# Designing a minibinder against HypA

How can a small protein grip a surface that mixes backbone hydrogen-bonding groups, greasy side chains and charges? This site on the hydrogenase maturation factor HypA from Eubacteriales presents all three, across strands and a neighboring helix.

Target: MHEMSLMGGVFEVIGQTLSQHKIKRVLQVKLKVGELTNAEPDALQMAFEAFSKGTVCDGAELIIERVPVTGRCRSCHQEFKIKSLFFLCPNCSDNNIEVIEGEELLLESLEVE

Starting binder, 80 residues: GASAEDMINYLRGVRSEGGPNFTVVMFRNPEARREFERMVREAKRVLREHPGDRELIRRKAEEILDYMRRNGMELIVVKQ

The two are predicted to dock like this:
């Protein structure tokens, strides 16, 4: 289960974030999710609910901010949104493209009580 | 506490250039969220539009950290 494995990693970071804080309850969790993770938002929501049960995160709201794929041409260094499977630089037509955004899965913030 | 460099890493971390350290914002006041997010968007615009202006970037990071301290928010550095 791709989204369950990803959410396991998220909860590991949540635990580390809260490790030196006396938190009664987490009210909201915000994630940044790159489109290249291929994580389905509804499946992430279900995984979140499963991992949160019986923890300080039980009943918390999950907010998912999706991050589109951004590439950078290694030849001319122009950055651009990648919208297709065939990566070509719109400036110089080179195909040597580095992905610079769209692969992340990050815990961005926690609202706590 | 968190440094300006930690905040700059937070701002840059949204670009997926991750390192071994993660930074997470923890807060207790939802009313502070809207203004915090506005400040983050402005700082990201500065990073994108003026990437070589290190003093401006640092100043934006410090403004966000100051706002966070006044509003019970904390930037937490998570090590893996």
């Amino acid at each position: 289960m791709h989204e369950m494995s990803l959410m396991g990693g998220v909860f590991e970071v949540i635990g580390q974030t809260l490790s030196q804080h006396k938190i009664k309850r987490v009210l909201q969790v915000k994630l940044k999710v790159g489109e290249l993770t291929n994580a389905e938002p509804d499946a992430l929501q279900m995984a979140f609910e499963a991992f949160s049960k019986g923890t300080v995160c039980d009943g918390a709201e999950l907010i998912i901010e999706r991050v589109p794929v951004t590439g950078r041409c290694r030849s001319c260094h122009q950055e651009f949104k990648i919208k297709s499977l065939f990566f070509l630089c719109p400036n110089c037509s080179d195909n040597n493209i580095e992905v610079i955004e769209g692969e992340e899965l990050l815990l961005e913030s926690l609202e706590v009580e | 506490g968190a440094s300006a460099e930690d905040m700059i890493n937070y701002l840059r971390g949204v670009r997926s250039e991750g390192g071994p350290n993660f930074t997470v914002v923890m807060f207790r006041n939802p009313e502070a969220r809207r203004e915090f997010e506005r400040m983050v968007r402005e700082a990201k615009r500065v990073l994108r539009e003026h990437p070589g202006d290190r003093e401006l970037i640092r100043r934006k990071a410090e403004e966000i950290l100051d706002y966070m301290r006044r509003n019970g928010m904390e930037l937490i550095v998570v090590k893996q």

All structures and outcomes here are computed, and none has been checked by experiment. Each candidate alters the baseline, the best binder so far. Target residues are labelled as such; all others are the binder's.

## G13→T + M26→Y + E74→T

Q: G13 grazes target L106, M26 packs against target H21, I23 and V112, and E74 hydrogen-bonds to target H21. What does replacing them do?

A: It is predicted to be damaging. The pose shifts, and Y26 pairs its backbone with target L110 and V112. Losing the E74 bond and the packing of Y10, F22 and V24 may outweigh that.

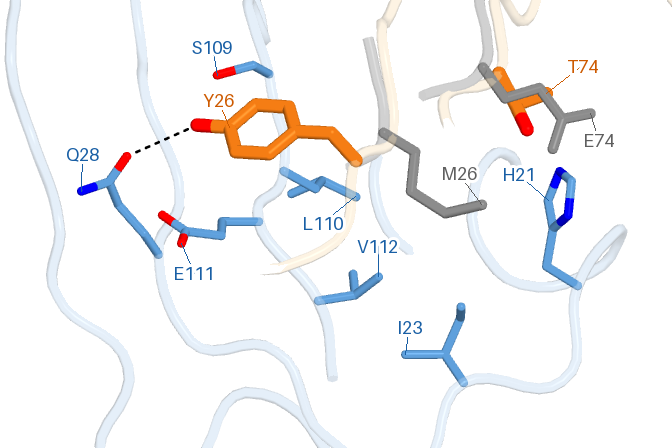
M26→Y and E74→T near target H21, L110 and V112, with old side chains gray, new ones orange and target residues blue. The close-ups each come from a single predicted structure, whose polar contacts are dashed; the text counts only contacts that most of the models share.

## V14→W + R15→N + I76→S

Q: V14 has no steady contact, R15 brushes target I100, E101 and E104, and I76 rests on target T17 and H21. How does this candidate fare?

A: It is predicted to diminish binding. W14 finds no partner, N15 meets target L106, and S76 hydrogen-bonds to target Q20. Reduced nonpolar cover on target T17 may be the cost.

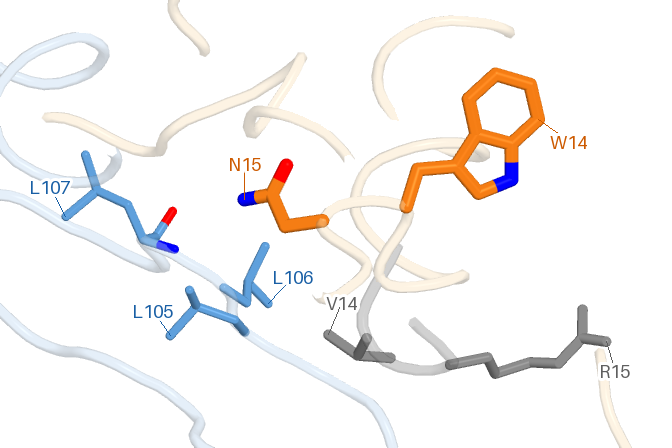
R15→N and V14→W near target L105, L106 and L107, with the old binder laid onto the new pose.

## V25→T + R28→V

Q: The V25 backbone pairs with target E108 and L110, while R28 touches target V112 and bonds to the target E113 backbone. What follows?

A: The pair is computed to be strongly unfavorable. No reliable pose emerges, so contacts cannot explain the result.

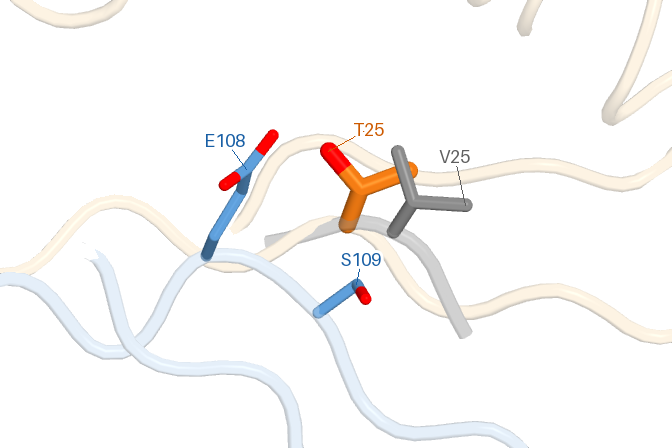
V25→T near target E108 and S109.

## F27→I + R28→L + I76→L

Q: F27 lies along target L110 to V112, R28 reaches target V112 and E113, and I76 covers target T17 and H21. Do these aliphatic replacements help?

A: They are predicted to be damaging. In a shifted pose, I27 keeps the backbone pairing but loses packing on target L110, L28 releases target E113, and L76 leaves target T17. These losses plausibly add up.

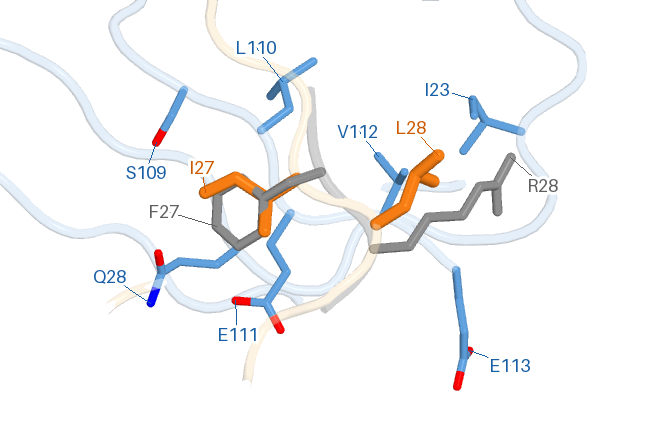
F27→I and R28→L near target L110, E111, V112 and E113.

## G13→K + F22→L + T23→V

Q: G13 and T23 skim target L106 and L107 respectively, while F22 packs against target V13 and L106. What is the effect?

A: The changes are predicted to boost binding and become the baseline. K13 meets target L106, L22 makes little contact, and V23 takes over from V24 against target T17, L107 and S109. The strand slips by one residue, so V24 and M26 now supply the backbone pairing. Valine, a good strand former, probably suits this partly nonpolar patch, though no change is isolated.

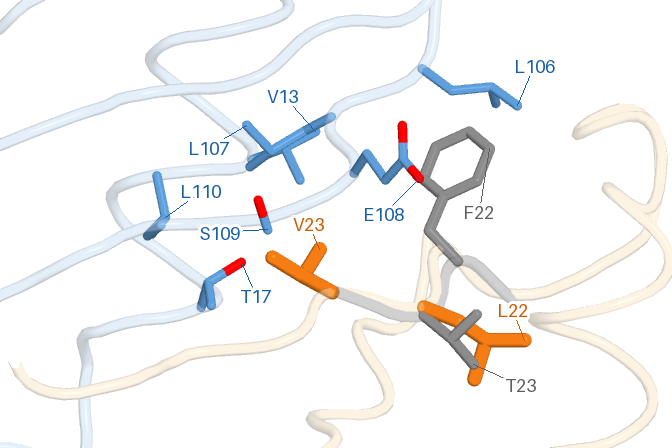
T23→V and F22→L near target V13, T17, L107 and S109.

## K13→A + F27→D + V78→H

Q: K13 leans on target L106, F27 on target V112 and E113, and V78 on target Q16 and T17. What happens?

A: The result is computed to be unfavorable. H78 gains a hydrogen bond to target T17, but A13 and D27 make scant contact. Aspartate may also be repelled by target E111 and E113.

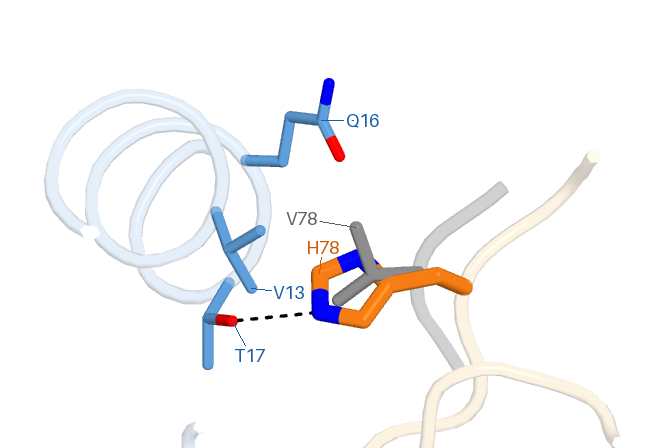
V78→H near target V13, Q16 and T17.

## R15→T + R28→K + R33→A

Q: R15 grazes target I100, both R28 and R33 form salt bridges with target E111, and R33 also bonds to target Q28. What comes of replacing these arginines?

A: Doing so is predicted to diminish binding. T15 reaches target L106 and K28 retains packing, but both salt bridges and the bond to target Q28 disappear, a likely cause.

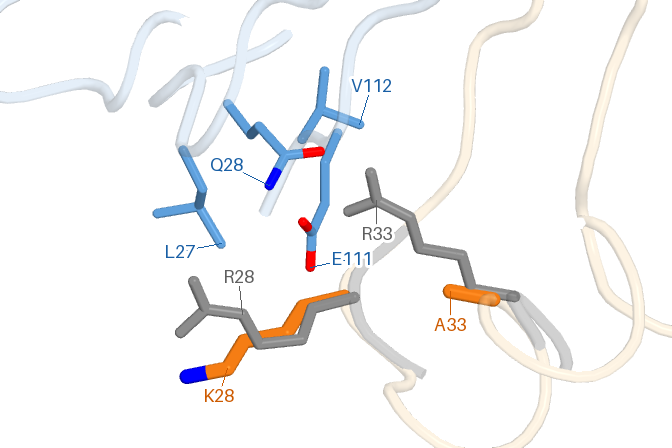
R28→K and R33→A near target L27, Q28, E111 and V112.

## F27→M + V78→A

Q: F27 contacts target V112 and E113, and V78 contacts target Q16 and T17. Does their shape matter?

A: Both changes together are predicted to be tolerated, and the baseline stays. M27 keeps the same partners and A78 retains target Q16, suggesting that neither the ring nor the branch is essential.

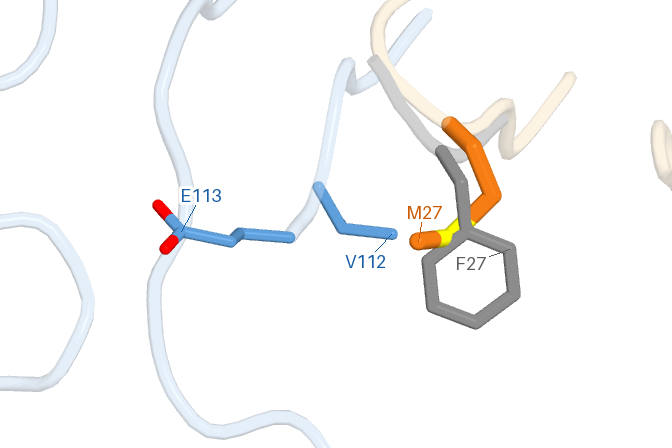
F27→M near target V112 and E113.

## K13→G + F27→K

Q: K13 packs against target L106, and F27 against target V112 and E113. What if lysine leaves one position and enters the other?

A: This is predicted to be advantageous and is carried forward. Both new residues touch the target only lightly, so contacts do not explain the gain. K27 may benefit from attraction to target E111 and E113.

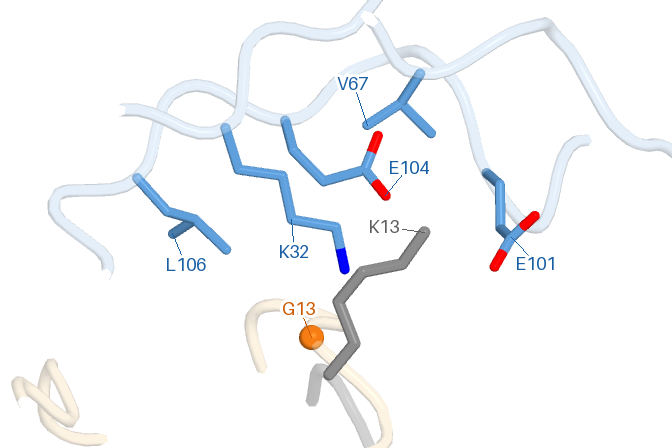
K13→G near target K32, E104 and L106.

## V23→T + Y67→F

Q: V23 sits against target T17, L107 and S109, while Y67 has no steady contact. How do similar-sized replacements fare?

A: They are computed to be roughly neutral, leaving the baseline in place. F67 makes no steady contact either. T23 preserves the packing, probably because it shares valine's shape, and bonds to the target L107 backbone.

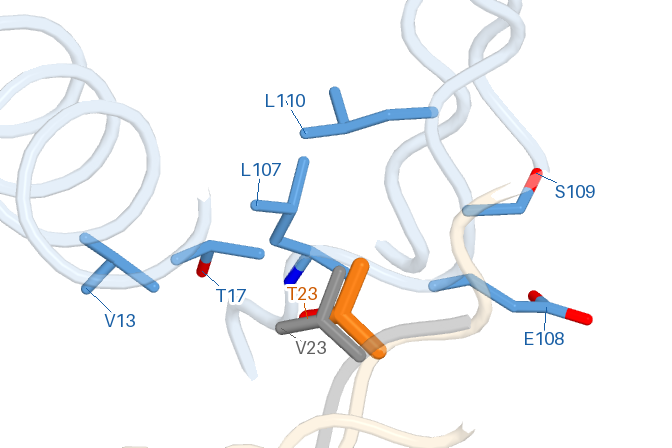
V23→T near target T17, L107 and S109.

## Y10→M + M26→R + K27→V

Q: Y10 packs and hydrogen-bonds at target E108, M26 pairs with target L110 and V112, and K27 skims target E111 to E113. What results?

A: The candidate is predicted to be damaging. R26 keeps the pairing and adds bonds to target Q28 and S109, but M10 loses contact, V27 barely engages, and R33 releases target Q28. Losing tyrosine's ring and hydroxyl may contribute.

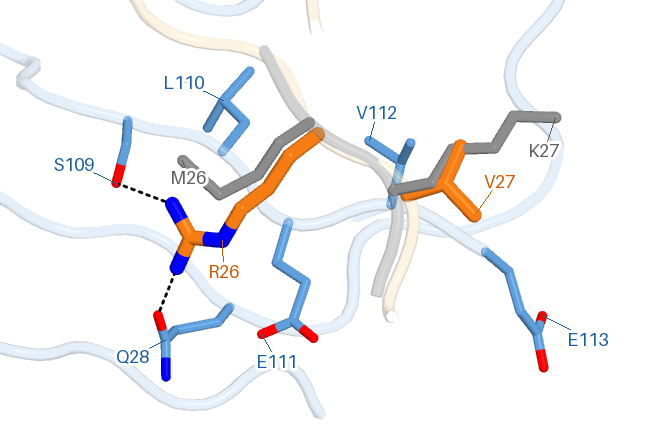
M26→R and K27→V near target Q28, S109, L110 and V112.

## V23→E + K27→R + K44→P

Q: V23 covers target T17, L107 and S109, K27 brushes target E111 to E113, and K44 lies near the like-charged target K32. What is the net effect?

A: It is predicted to diminish binding sharply. E23 bonds to target T17 and R27 to the target E113 backbone, while P44 has no contact. A partly buried carboxylate and a proline within a helix are both plausible liabilities.

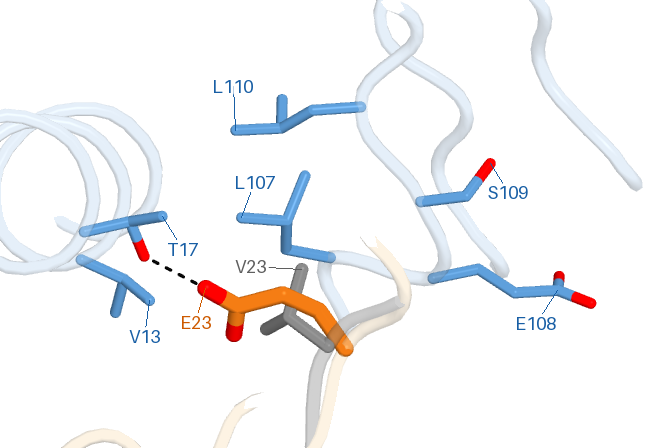
V23→E near target T17, L107 and S109.

## R28→Y + R33→P + I76→K

Q: R28 packs against target L27 and E111, R33 bonds to target Q28 and E111, and I76 touches target T17. How does this set perform?

A: It is computed to be highly unfavorable. Y28 keeps the arginine's contacts, and K76 adds target H21. P33, however, loses both polar links and may distort its helix.

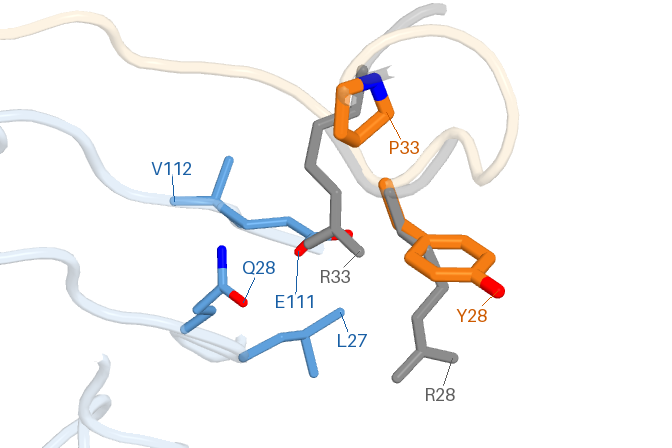
R28→Y and R33→P near target L27, Q28 and E111.

## L22→M + K27→S + V78→I

Q: L22 grazes target L107 and E108, K27 grazes target E111 to E113, and V78 rests on target Q16 and T17. What do these changes bring?

A: They are predicted to be very damaging. I78 keeps its partners, M22 reaches target V13, and S27 pairs with target L110 and V112 as V24 displaces V23 from target T17. The strand appears to slip back to its starting alignment, which may explain the drop.

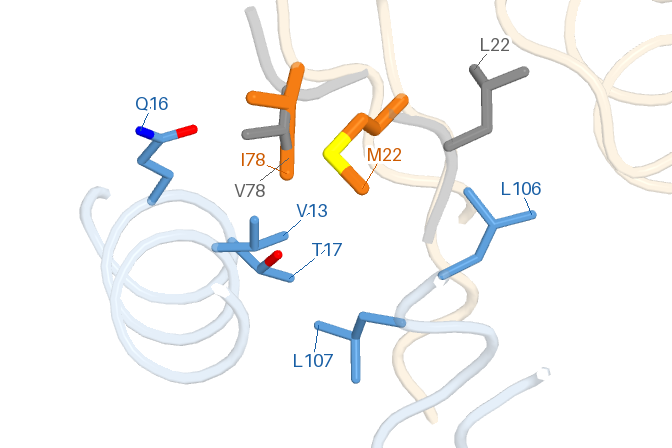
V78→I and L22→M near target V13, Q16 and T17.

## V25→N + I76→N + V78→T

Q: V25 packs against target L110 and V112, I76 against target T17, and V78 against target Q16 and T17. Can polar residues serve here?

A: The trio is predicted to diminish binding greatly, and no dependable pose is found. Stripping nonpolar surface from both strands is a possible cause, without contacts to confirm it.

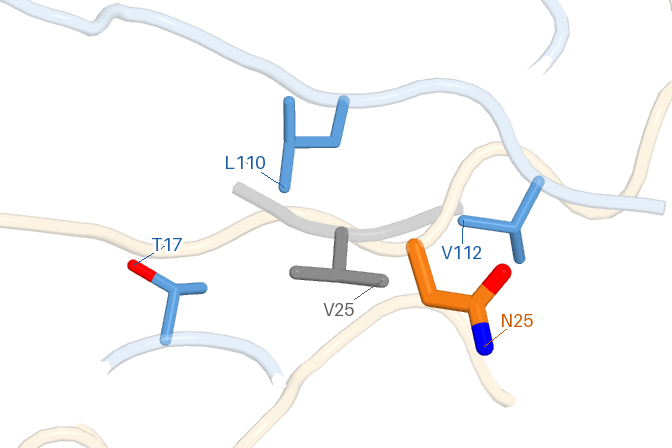
V25→N near target T17, L110 and V112, with the variant laid onto the earlier pose.

## G13→V + V23→Y + K27→Q

Q: G13 skims target K32, E104 and L106, V23 meets target T17, L107 and S109, and K27 lies by target E111 to E113. What happens with a ring at 23?

A: The combination is computed to be strongly unfavorable. The binder's V13 and Q27 make little contact. Y23 touches more of the target, but V78 leaves target Q16 and T17, suggesting that the ring crowds it out.

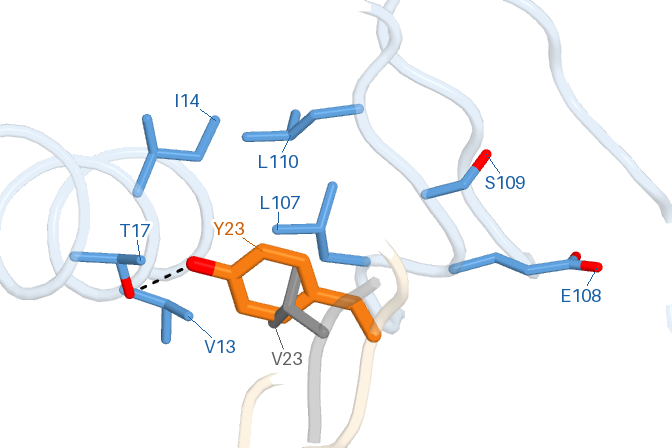
V23→Y near target V13, T17, L107 and L110.

## V23→L + R33→F

Q: V23 contacts target T17, L107 and S109, and R33 links to target Q28 and E111. Is more hydrophobic bulk useful?

A: Here it is predicted to be severely damaging. L23 extends to target E108 and L110, while V78 again leaves target Q16 and T17. F33 cannot form arginine's polar bonds. Crowding and the lost salt bridge may both count.

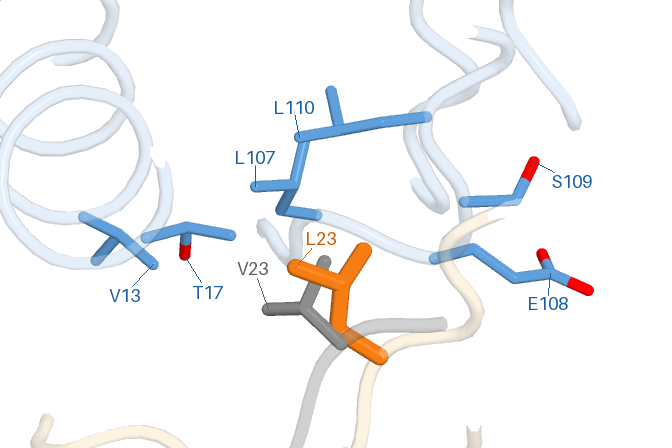
V23→L near target T17, L107, E108 and L110.

## Y10→M + V23→I + M26→F

Q: Y10 engages target E108, V23 meets target T17, L107 and S109, and M26 pairs with target L110 and V112. How do the replacements compare?

A: They are predicted to diminish binding. I23 and F26 preserve their predecessors' contacts, whereas M10 again loses target E108, making it the likeliest cause.

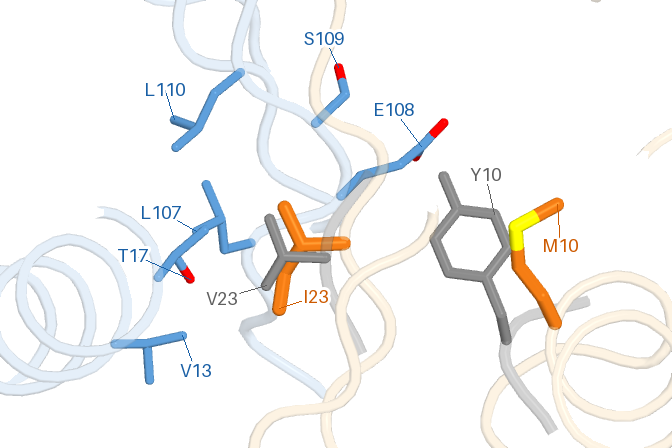
V23→I and Y10→M near target T17, L107 and E108.

## What this target wants

The best design carries F22→L + T23→V + F27→K and is predicted to be far more favorable than the start, with a confidently modelled interface.

Final binder: GASAEDMINYLRGVRSEGGPNLVVVMKRNPEARREFERMVREAKRVLREHPGDRELIRRKAEEILDYMRRNGMELIVVKQ

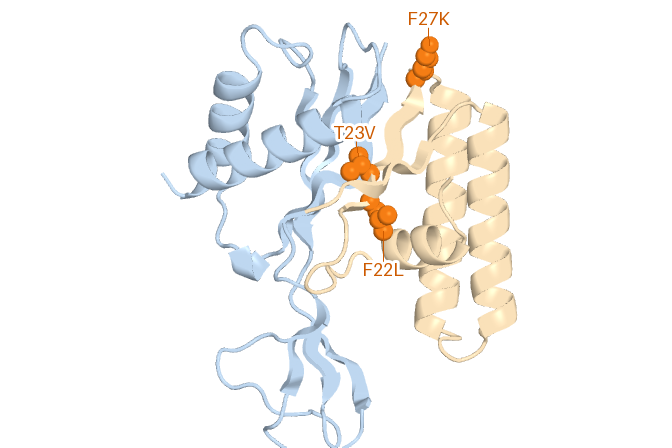
The final complex, with target pale blue, binder pale orange and side chains that differ from the start as orange spheres.

The predictions favor a binder strand whose V24 and M26 backbones pair with target E108, L110 and V112. Position 23 suits a small branched residue, valine or threonine, against target T17, L107 and S109, while nonpolar V25 covers target L110 and V112.

Around that strand, they favor tyrosine at 10 beside target E108, arginine at 28 and 33 near target E111, and possibly lysine at 27. E74 bonds to target H21, and nonpolar residues at 76 and 78 cover the target helix, with alanine tolerated at 78.

The predictions argue against bulk or charge at 23, polar residues at 25, helix prolines and loss of Y10 or R33. Because every candidate combines changes, these preferences remain inferences.